Researcher: Which surface of the target, a bacterial endoribonuclease L-PSP, does this nanobody cover?

Target sequence: MNVERKNYAHLDTPVGPYVHAVSYNGLLFLSGLTAFNTPAQNQGLATQAQVVFDQIKSILDAEGTSFKDLIKVTIFVTEFDGVEQLRNVLFSSYENNLPASSLVQVKSLFAPELKIEVEAVVALTHS

Starting nanobody: EVQLVESGGRLVRTGGSLRLSCAASGDLSGIIWLGWFRQAPGKEREVVAEITWSGTVTWHADFVKGRFTISRDNAKNTVYLQMNSLKPEDTAVYYCAASSTFRGRKGYNHWGQGTQVTVSS

A model of the two together, with the target as the first chain:
Amino acid sequence: MNVERKNYAHLDTPVGPYVHAVSYNGLLFLSGLTAFNTPAQNQGLATQAQVVFDQIKSILDAEGTSFKDLIKVTIFVTEFDGVEQLRNVLFSSYENNLPASSLVQVKSLFAPELKIEVEAVVALTHS
Amino acid sequence: EVQLVESGGRLVRTGGSLRLSCAASGDLSGIIWLGWFRQAPGKEREVVAEITWSGTVTWHADFVKGRFTISRDNAKNTVYLQMNSLKPEDTAVYYCAASSTFRGRKGYNHWGQGTQVTVSS
Repeated sequence: MNVERKNYAHLDTPVGPYVHAVSYNGLLFLSGLTAFNTPAQNQGLATQAQVVFDQIKSILDAEGTSFKDLIKVTIFVTEFDGVEQLRNVLFSSYENNLPASSLVQVKSLFAPELKIEVEAVVALTHS
Repeated sequence: EVQLVESGGRLVRTGGSLRLSCAASGDLSGIIWLGWFRQAPGKEREVVAEITWSGTVTWHADFVKGRFTISRDNAKNTVYLQMNSLKPEDTAVYYCAASSTFRGRKGYNHWGQGTQVTVSS
């Protein structure tokens, strides 16, 4: 089984030593996504989360799948203010396809205005 | 191909209001977000407001915050810019733009031809 390194032309170019995603053995591992360089970058937690999950959806679409194949998310936040609104974004994104999930607070992210980063694991289907 | 057609630009007095429309047509399946930009004579084009294709996230430049509001009608594939409390410095050609990428403002790859807004003293 080969490790495949993927960059998606519709996402911002990686700014460090990483690719957008790596696939191995039917699993897709996404690098952390943030609201950096988006309309939400200087906005609140839930607003940033919406754009992060829009990016996740765009990757799922590019892979020919959906949130039904989302296995796990790890959610890094810099603050808990607005966490109830964040939960609404998560439920709206997942609907009935709840992933394994951790939500943890960290001191800071890549840029000071960023409030959330999400990495994900997705099942790849062969249809 | 994506086509964007702006309308609604005209002459208005200081303190007046105006609503710009941007009708989107063609293959819209790849659109991520839309924005309004403006360019005054002798100035560089600048972003005024942005909205995600879903309509759930908006952003407004500080120089228009509280006065302009971007919105979207999903049923009509139309994006609006409601402009209130207009000032002479708002005089510009206003452009609608769309991005099919998450590459920030460099990703805006579809542009309308613009509509002139003139605000008199």

Modeller: It covers a helix face from Thr47 to Ser58 and two loop stretches, one around His10 and the other around Pro39 and Gln43. The binder's CDR1 and CDR2 meet the Pro39 loop, CDR3 meets the His10 loop, and both CDR2 and CDR3 reach the helix. Numbering is sequential along each chain and follows no antibody scheme. Every structure and binding outcome here is a computed prediction, not a measurement.

Researcher: What does W59Q, in CDR2, do?

Modeller: Predicted affinity falls. The binder's Trp59 lies against target Pro39, and glutamine trades that contact for a hydrogen bond to target Gln43. Contacts also shift at binder Trp33 and Arg103. Aromatic rings pair well with proline, and the new arrangement apparently does not repay the loss.

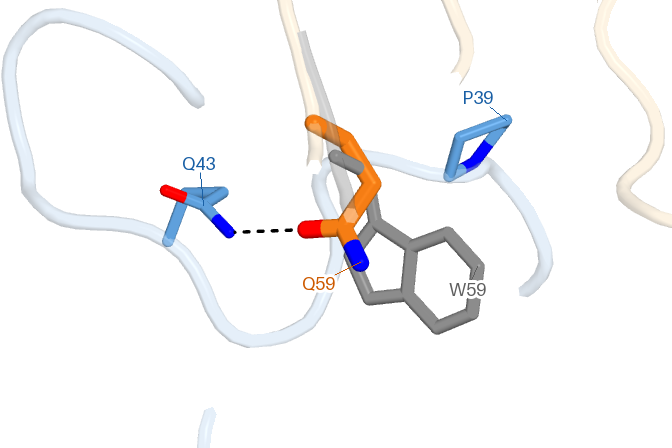
W59Q is shown with the old side chain in gray, the new one in orange, and target Pro39 and Gln43 in blue. Only one of the repeated predictions is pictured each time, with dashes for its possible hydrogen bonds; the text follows the consensus of the predictions, so the two can differ.

Researcher: And W59S, at the same position?

Modeller: Predicted binding is about the same. Serine also gives up target Pro39 and bonds to Gln43, so the ring is not indispensable. In this variant binder Ile32 also settles against target His10, which may compensate, though the contacts do not clearly explain why serine fares better than glutamine. Trp59 stays.

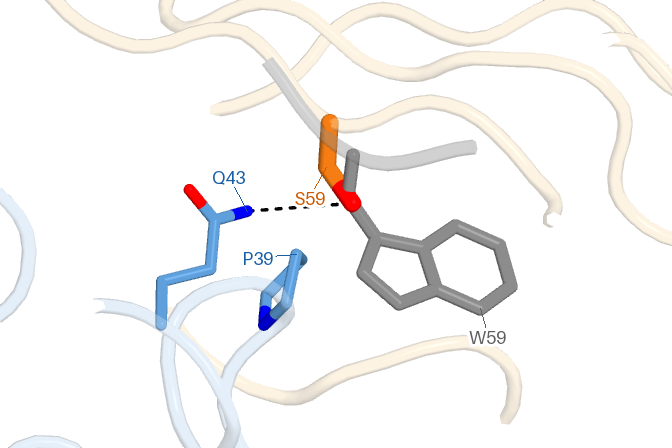
W59S is shown with target Pro39 and Gln43.

Researcher: How does F102R, in CDR3, fare?

Modeller: It is a far poorer predicted binder. The binder's Phe102 sits between target loop residues His10 and Leu11 and helix residues Asp54, Gln55 and Ser58, with a backbone hydrogen bond to His10. With arginine, the nanobody cannot be placed reliably. A charged group is probably costly to bury there, even near an aspartate.

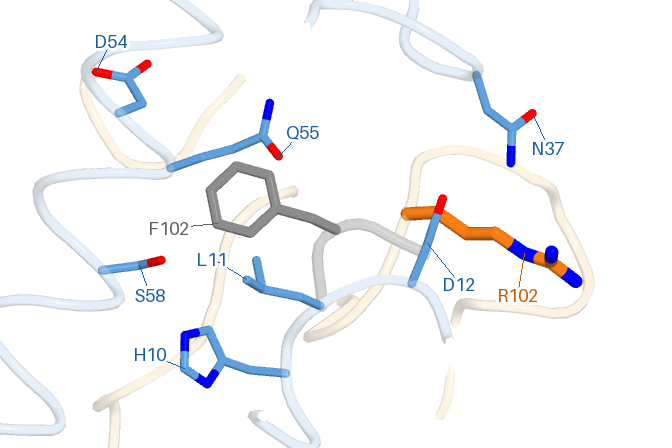
F102R is shown with target His10, Leu11, Asp12, Asn37, Asp54, Gln55 and Ser58.

Researcher: What about V57W, in CDR2?

Modeller: This change is predicted to destabilize the complex greatly. The binder's Val57 nestles among target Ala40, Thr47, Gln50 and Val51, where loop meets helix. Tryptophan yields no trustworthy arrangement to inspect, but a plausible reading is that its double ring overfills a space suited to valine.

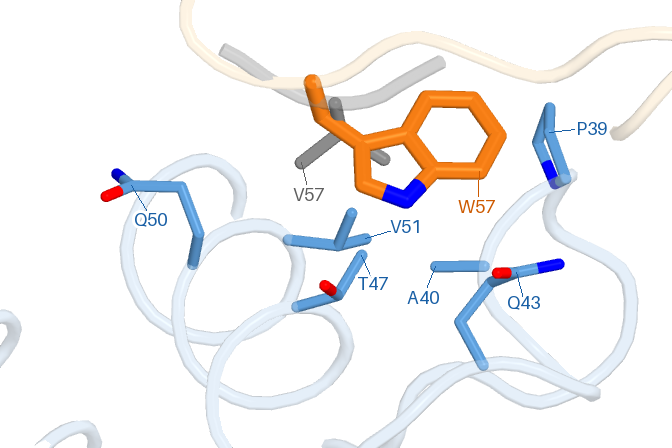
V57W is shown with target Pro39, Ala40, Gln43, Thr47, Gln50 and Val51.

Researcher: What happens next door, with T56S?

Modeller: Predicted affinity is essentially unchanged. The binder's Thr56 only grazes target Gln50, while serine rests against it more fully. Both carry a hydroxyl, and threonine's extra methyl seems to matter little. The starting sequence remains the working design.

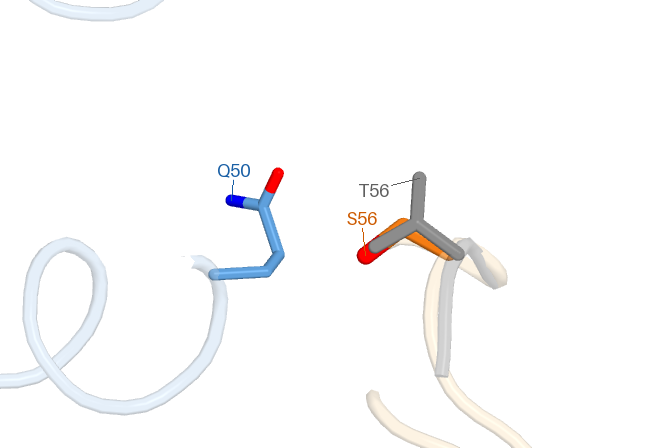
T56S is shown with target Gln50.

Researcher: And I32Y, in CDR1?

Modeller: Predicted affinity rises sharply, and this becomes the working design. The binder's Ile32 has no consistent partner, whereas tyrosine reaches target His10 and Ser58. Its ring probably helps by bridging loop and helix beside binder Phe102. Elsewhere, binder Gly104 gains a backbone hydrogen bond with target Asn37, and binder Trp33 exchanges target Thr38 for Val51, so some of the benefit may come from a wider settling of the interface.

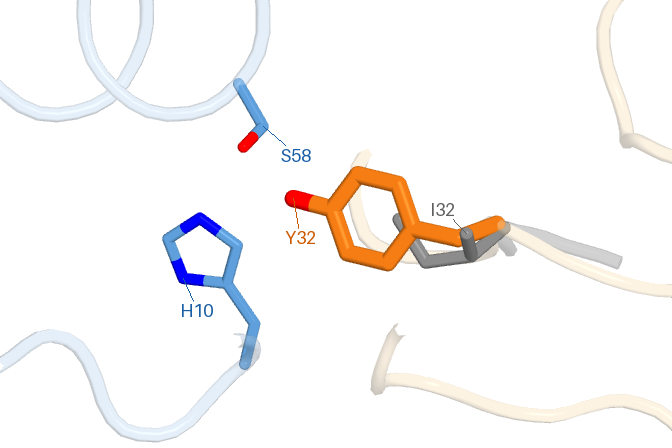
I32Y is shown with target His10 and Ser58.

Researcher: With Tyr32 in place, what does S54H do in CDR2?

Modeller: The variant is predicted to bind worse. The binder's Ser54 brushes target Asp54, and histidine finds no lasting contact. Binder Thr56 also loses its packing against target Gln50, and binder Trp33 slips from target Val51 back to Thr38. The larger side chain may nudge the nanobody away from the helix.

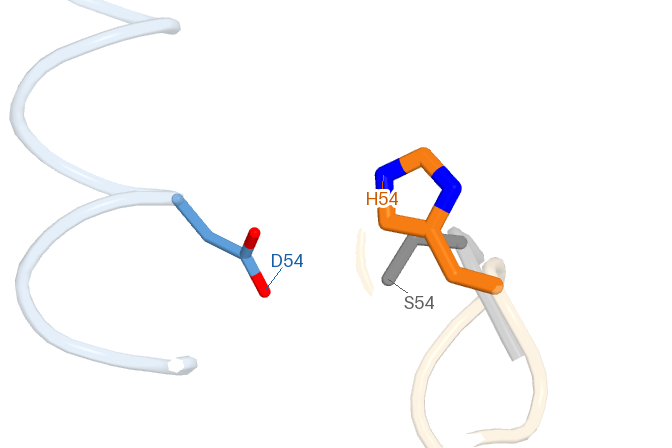
S54H is shown with target Asp54.

Researcher: How about T56E?

Modeller: It makes a poorer predicted binder. In the working design, Thr56 rests against target Gln50, which glutamate hardly reaches. Weaker packing may contribute, as may the negative charge brought near target Asp54. Since serine was tolerated earlier, a short, neutral side chain seems to suit this spot.

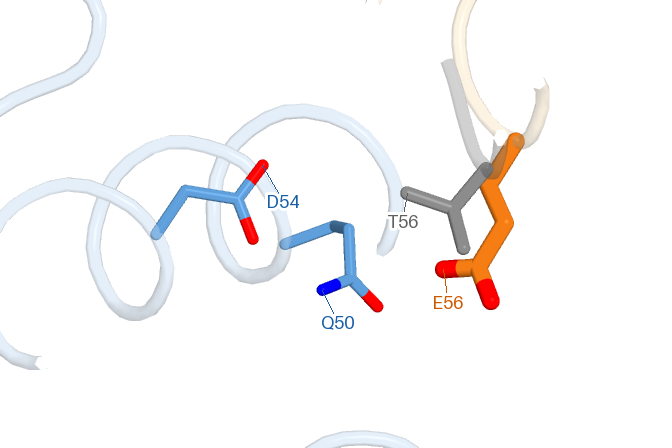
T56E is shown with target Gln50 and Asp54.

Researcher: What comes of Y32L?

Modeller: Predicted affinity falls steeply. The binder's Tyr32 spans target His10 and Ser58, but leucine gives no dependable model of the complex. Hydrophobic character alone appears insufficient, perhaps because a branched side chain lacks the reach and flat face of a ring.

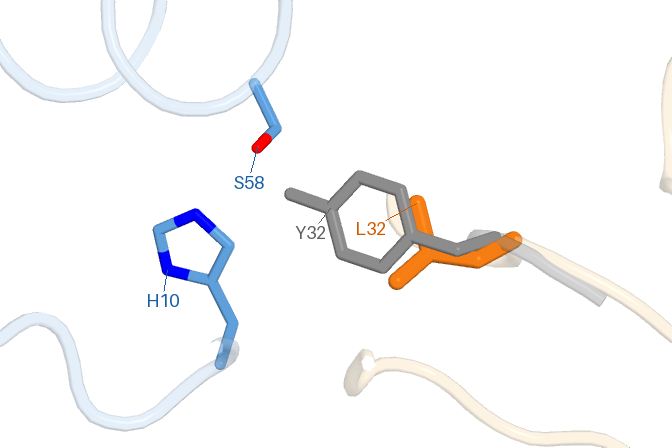
Y32L is shown with target His10 and Ser58.

Researcher: And S100I, in CDR3?

Modeller: The variant is predicted to bind about as well, and the change is not kept. Serine and isoleucine alike only skim target His10, so the added hydrophobic bulk seems to find nothing more to cover.

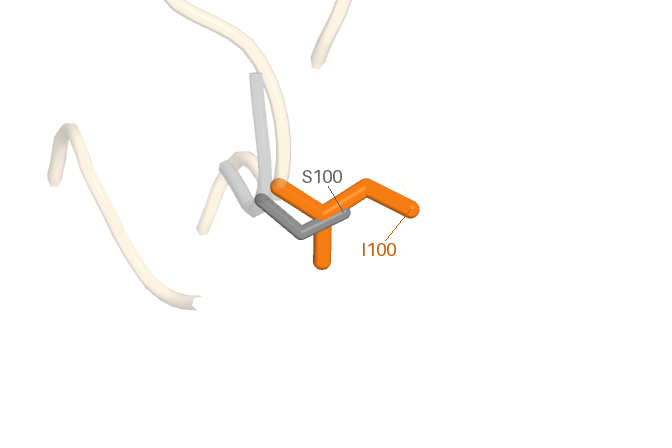
S100I is shown, with no target residue near enough to be drawn.

Researcher: What does F102M do?

Modeller: Predicted affinity holds level. Methionine keeps the backbone hydrogen bond with target His10 and still touches Leu11, Asp54 and Gln55. It gives up packing against His10 and Ser58, and binder Thr101 also loses target His10. A flexible, nonpolar side chain apparently fills this site well enough without a ring. The working design keeps Phe102.

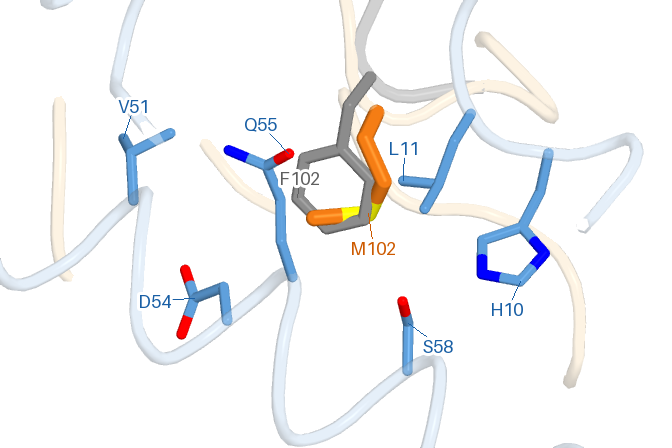
F102M is shown with target His10, Leu11, Val51, Asp54, Gln55 and Ser58.

Researcher: How does Y32F compare?

Modeller: It is a comparable predicted binder. Phenylalanine lies against target His10 and Ser58 just as tyrosine does. Because the change removes only the hydroxyl, it suggests that the ring supplies most of the benefit. Tyr32 is retained.

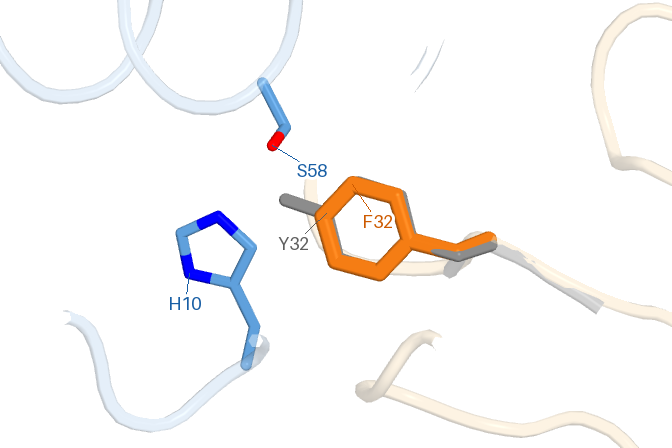
Y32F is shown with target His10 and Ser58.

Researcher: What about G104I, in CDR3?

Modeller: The predicted stability of the complex hardly moves. Isoleucine preserves glycine's backbone hydrogen bond with target Asn37 and adds packing against Asn37, Thr38 and Pro39. Binder Ser54 also gains a hydrogen bond to target Asp54. The contacts do not explain why these additions bring no advantage, and Gly104 stays.

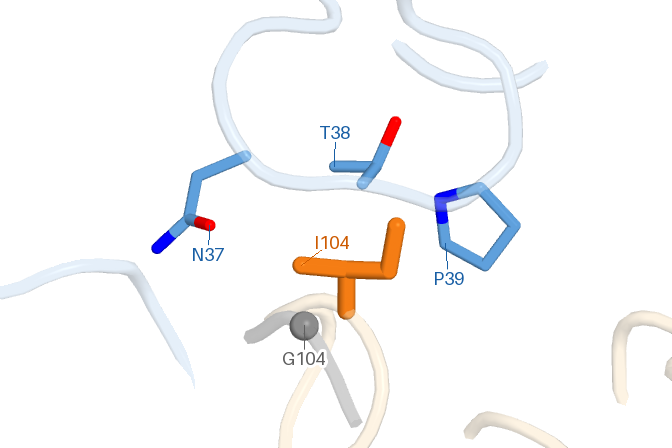
G104I is shown with target Asn37, Thr38 and Pro39.

Researcher: And E50V, in CDR2?

Modeller: Predicted binding is much the same, so the binder keeps Glu50. Either side chain sits against target Pro39, suggesting that this contact needs no charge. Binder Arg105 gains contact with that proline while binder Gly104 loses its bond to target Asn37, and the two effects may cancel.

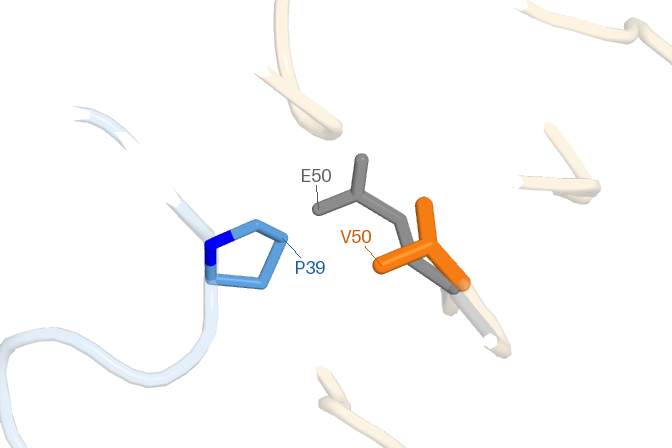
E50V is shown with target Pro39.

Researcher: What is the result of Y32G?

Modeller: The variant is predicted to bind far worse. Glycine removes the side chain that lies against target His10 and Ser58, and the nanobody's placement becomes uncertain. Losing the ring is the likeliest cause, though glycine may also loosen CDR1.

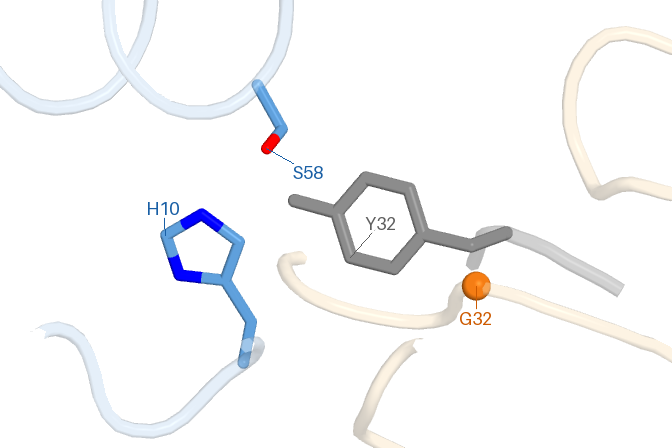
Y32G is shown with target His10 and Ser58.

Researcher: And of Y32H?

Modeller: Predicted affinity falls, though less than with leucine or glycine. Histidine makes only glancing contact with tyrosine's partners, target His10 and Ser58, and binder Trp33 shifts from target Val51 to Thr38. A smaller, more polar ring seems to be only a partial substitute.

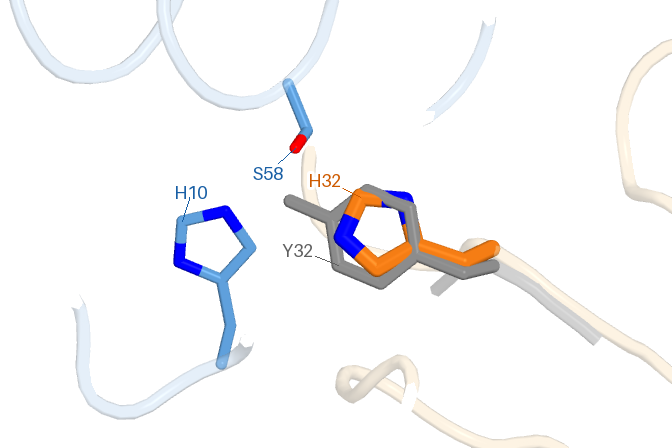
Y32H is shown with target His10 and Ser58.

Researcher: What does T52S do in CDR2?

Modeller: It is predicted to stabilize the complex, and Ser52 joins Tyr32 in the working design. Threonine and serine both make only faint contact with target Asp54, so the contacts do not account for the gain. Removing a methyl might let CDR2 sit more comfortably, but that is conjecture.

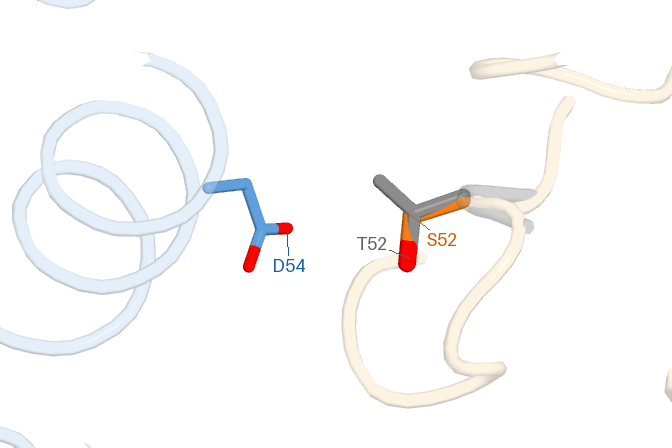
T52S is shown with target Asp54.

Researcher: How does R103L, in CDR3, fare?

Modeller: Predicted affinity stays about level. In the working design, Arg103 lies against target Asp12 and forms a salt bridge with it. Leucine keeps the packing without the charge pair. The bridge may add little overall, as is common when water competes for both charges. Arg103 stays.

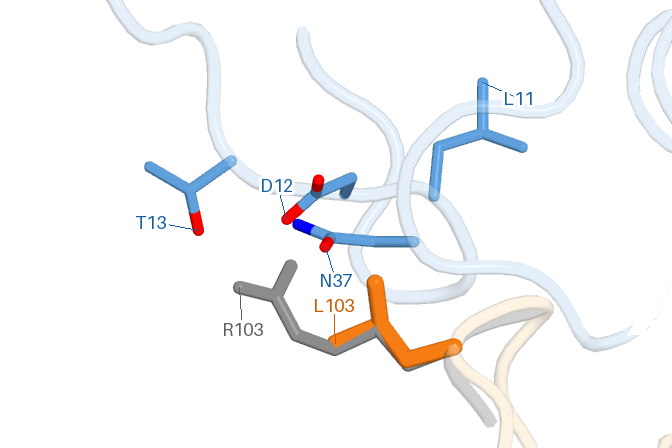
R103L is shown with target Leu11, Asp12, Thr13 and Asn37.

Researcher: Which design comes out best overall?

Modeller: The one carrying I32Y and T52S. It is a far better predicted binder than the start, and its interface is modelled with confidence.

Final sequence: EVQLVESGGRLVRTGGSLRLSCAASGDLSGIYWLGWFRQAPGKEREVVAEISWSGTVTWHADFVKGRFTISRDNAKNTVYLQMNSLKPEDTAVYYCAASSTFRGRKGYNHWGQGTQVTVSS

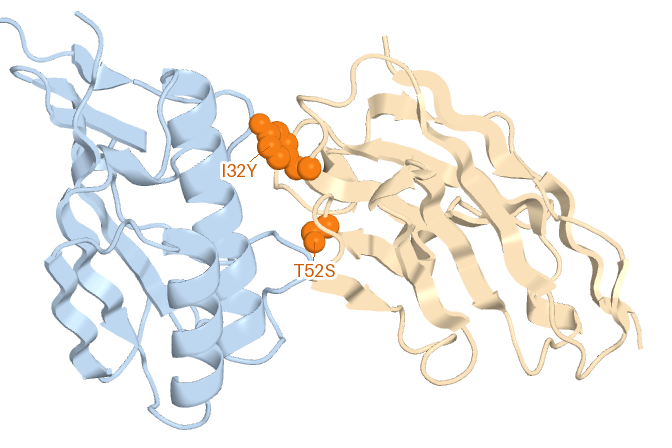
The whole final complex is shown with the target in pale blue, the binder in pale orange, and the side chains changed by I32Y and T52S as orange spheres.

Researcher: So what does this target want from a binder?

Modeller: The predictions favor two side chains bridging the target's His10 loop and its helix. At binder position 32 they favor tyrosine or phenylalanine, with histidine poorer and isoleucine, leucine and glycine far poorer. At 102 they favor a sizeable nonpolar residue, phenylalanine or methionine, with its backbone bonded to target His10, and they strongly disfavor arginine.

Along the helix, they favor compact, neutral residues in the binder's CDR2: serine at 52 and 54, threonine or serine at 56, and valine at 57. Histidine at 54, glutamate at 56 and especially tryptophan at 57 are the ones to avoid.

The binder's Trp33, Glu50 and Trp59 cover target Pro39, with some latitude: valine is tolerated at 50 and serine at 59, though glutamine at 59 is disfavored. Binder positions 100, 103 and 104 accept the hydrophobic replacements tried without a predicted gain, so an extra contact or salt bridge is not by itself a reason to expect tighter binding.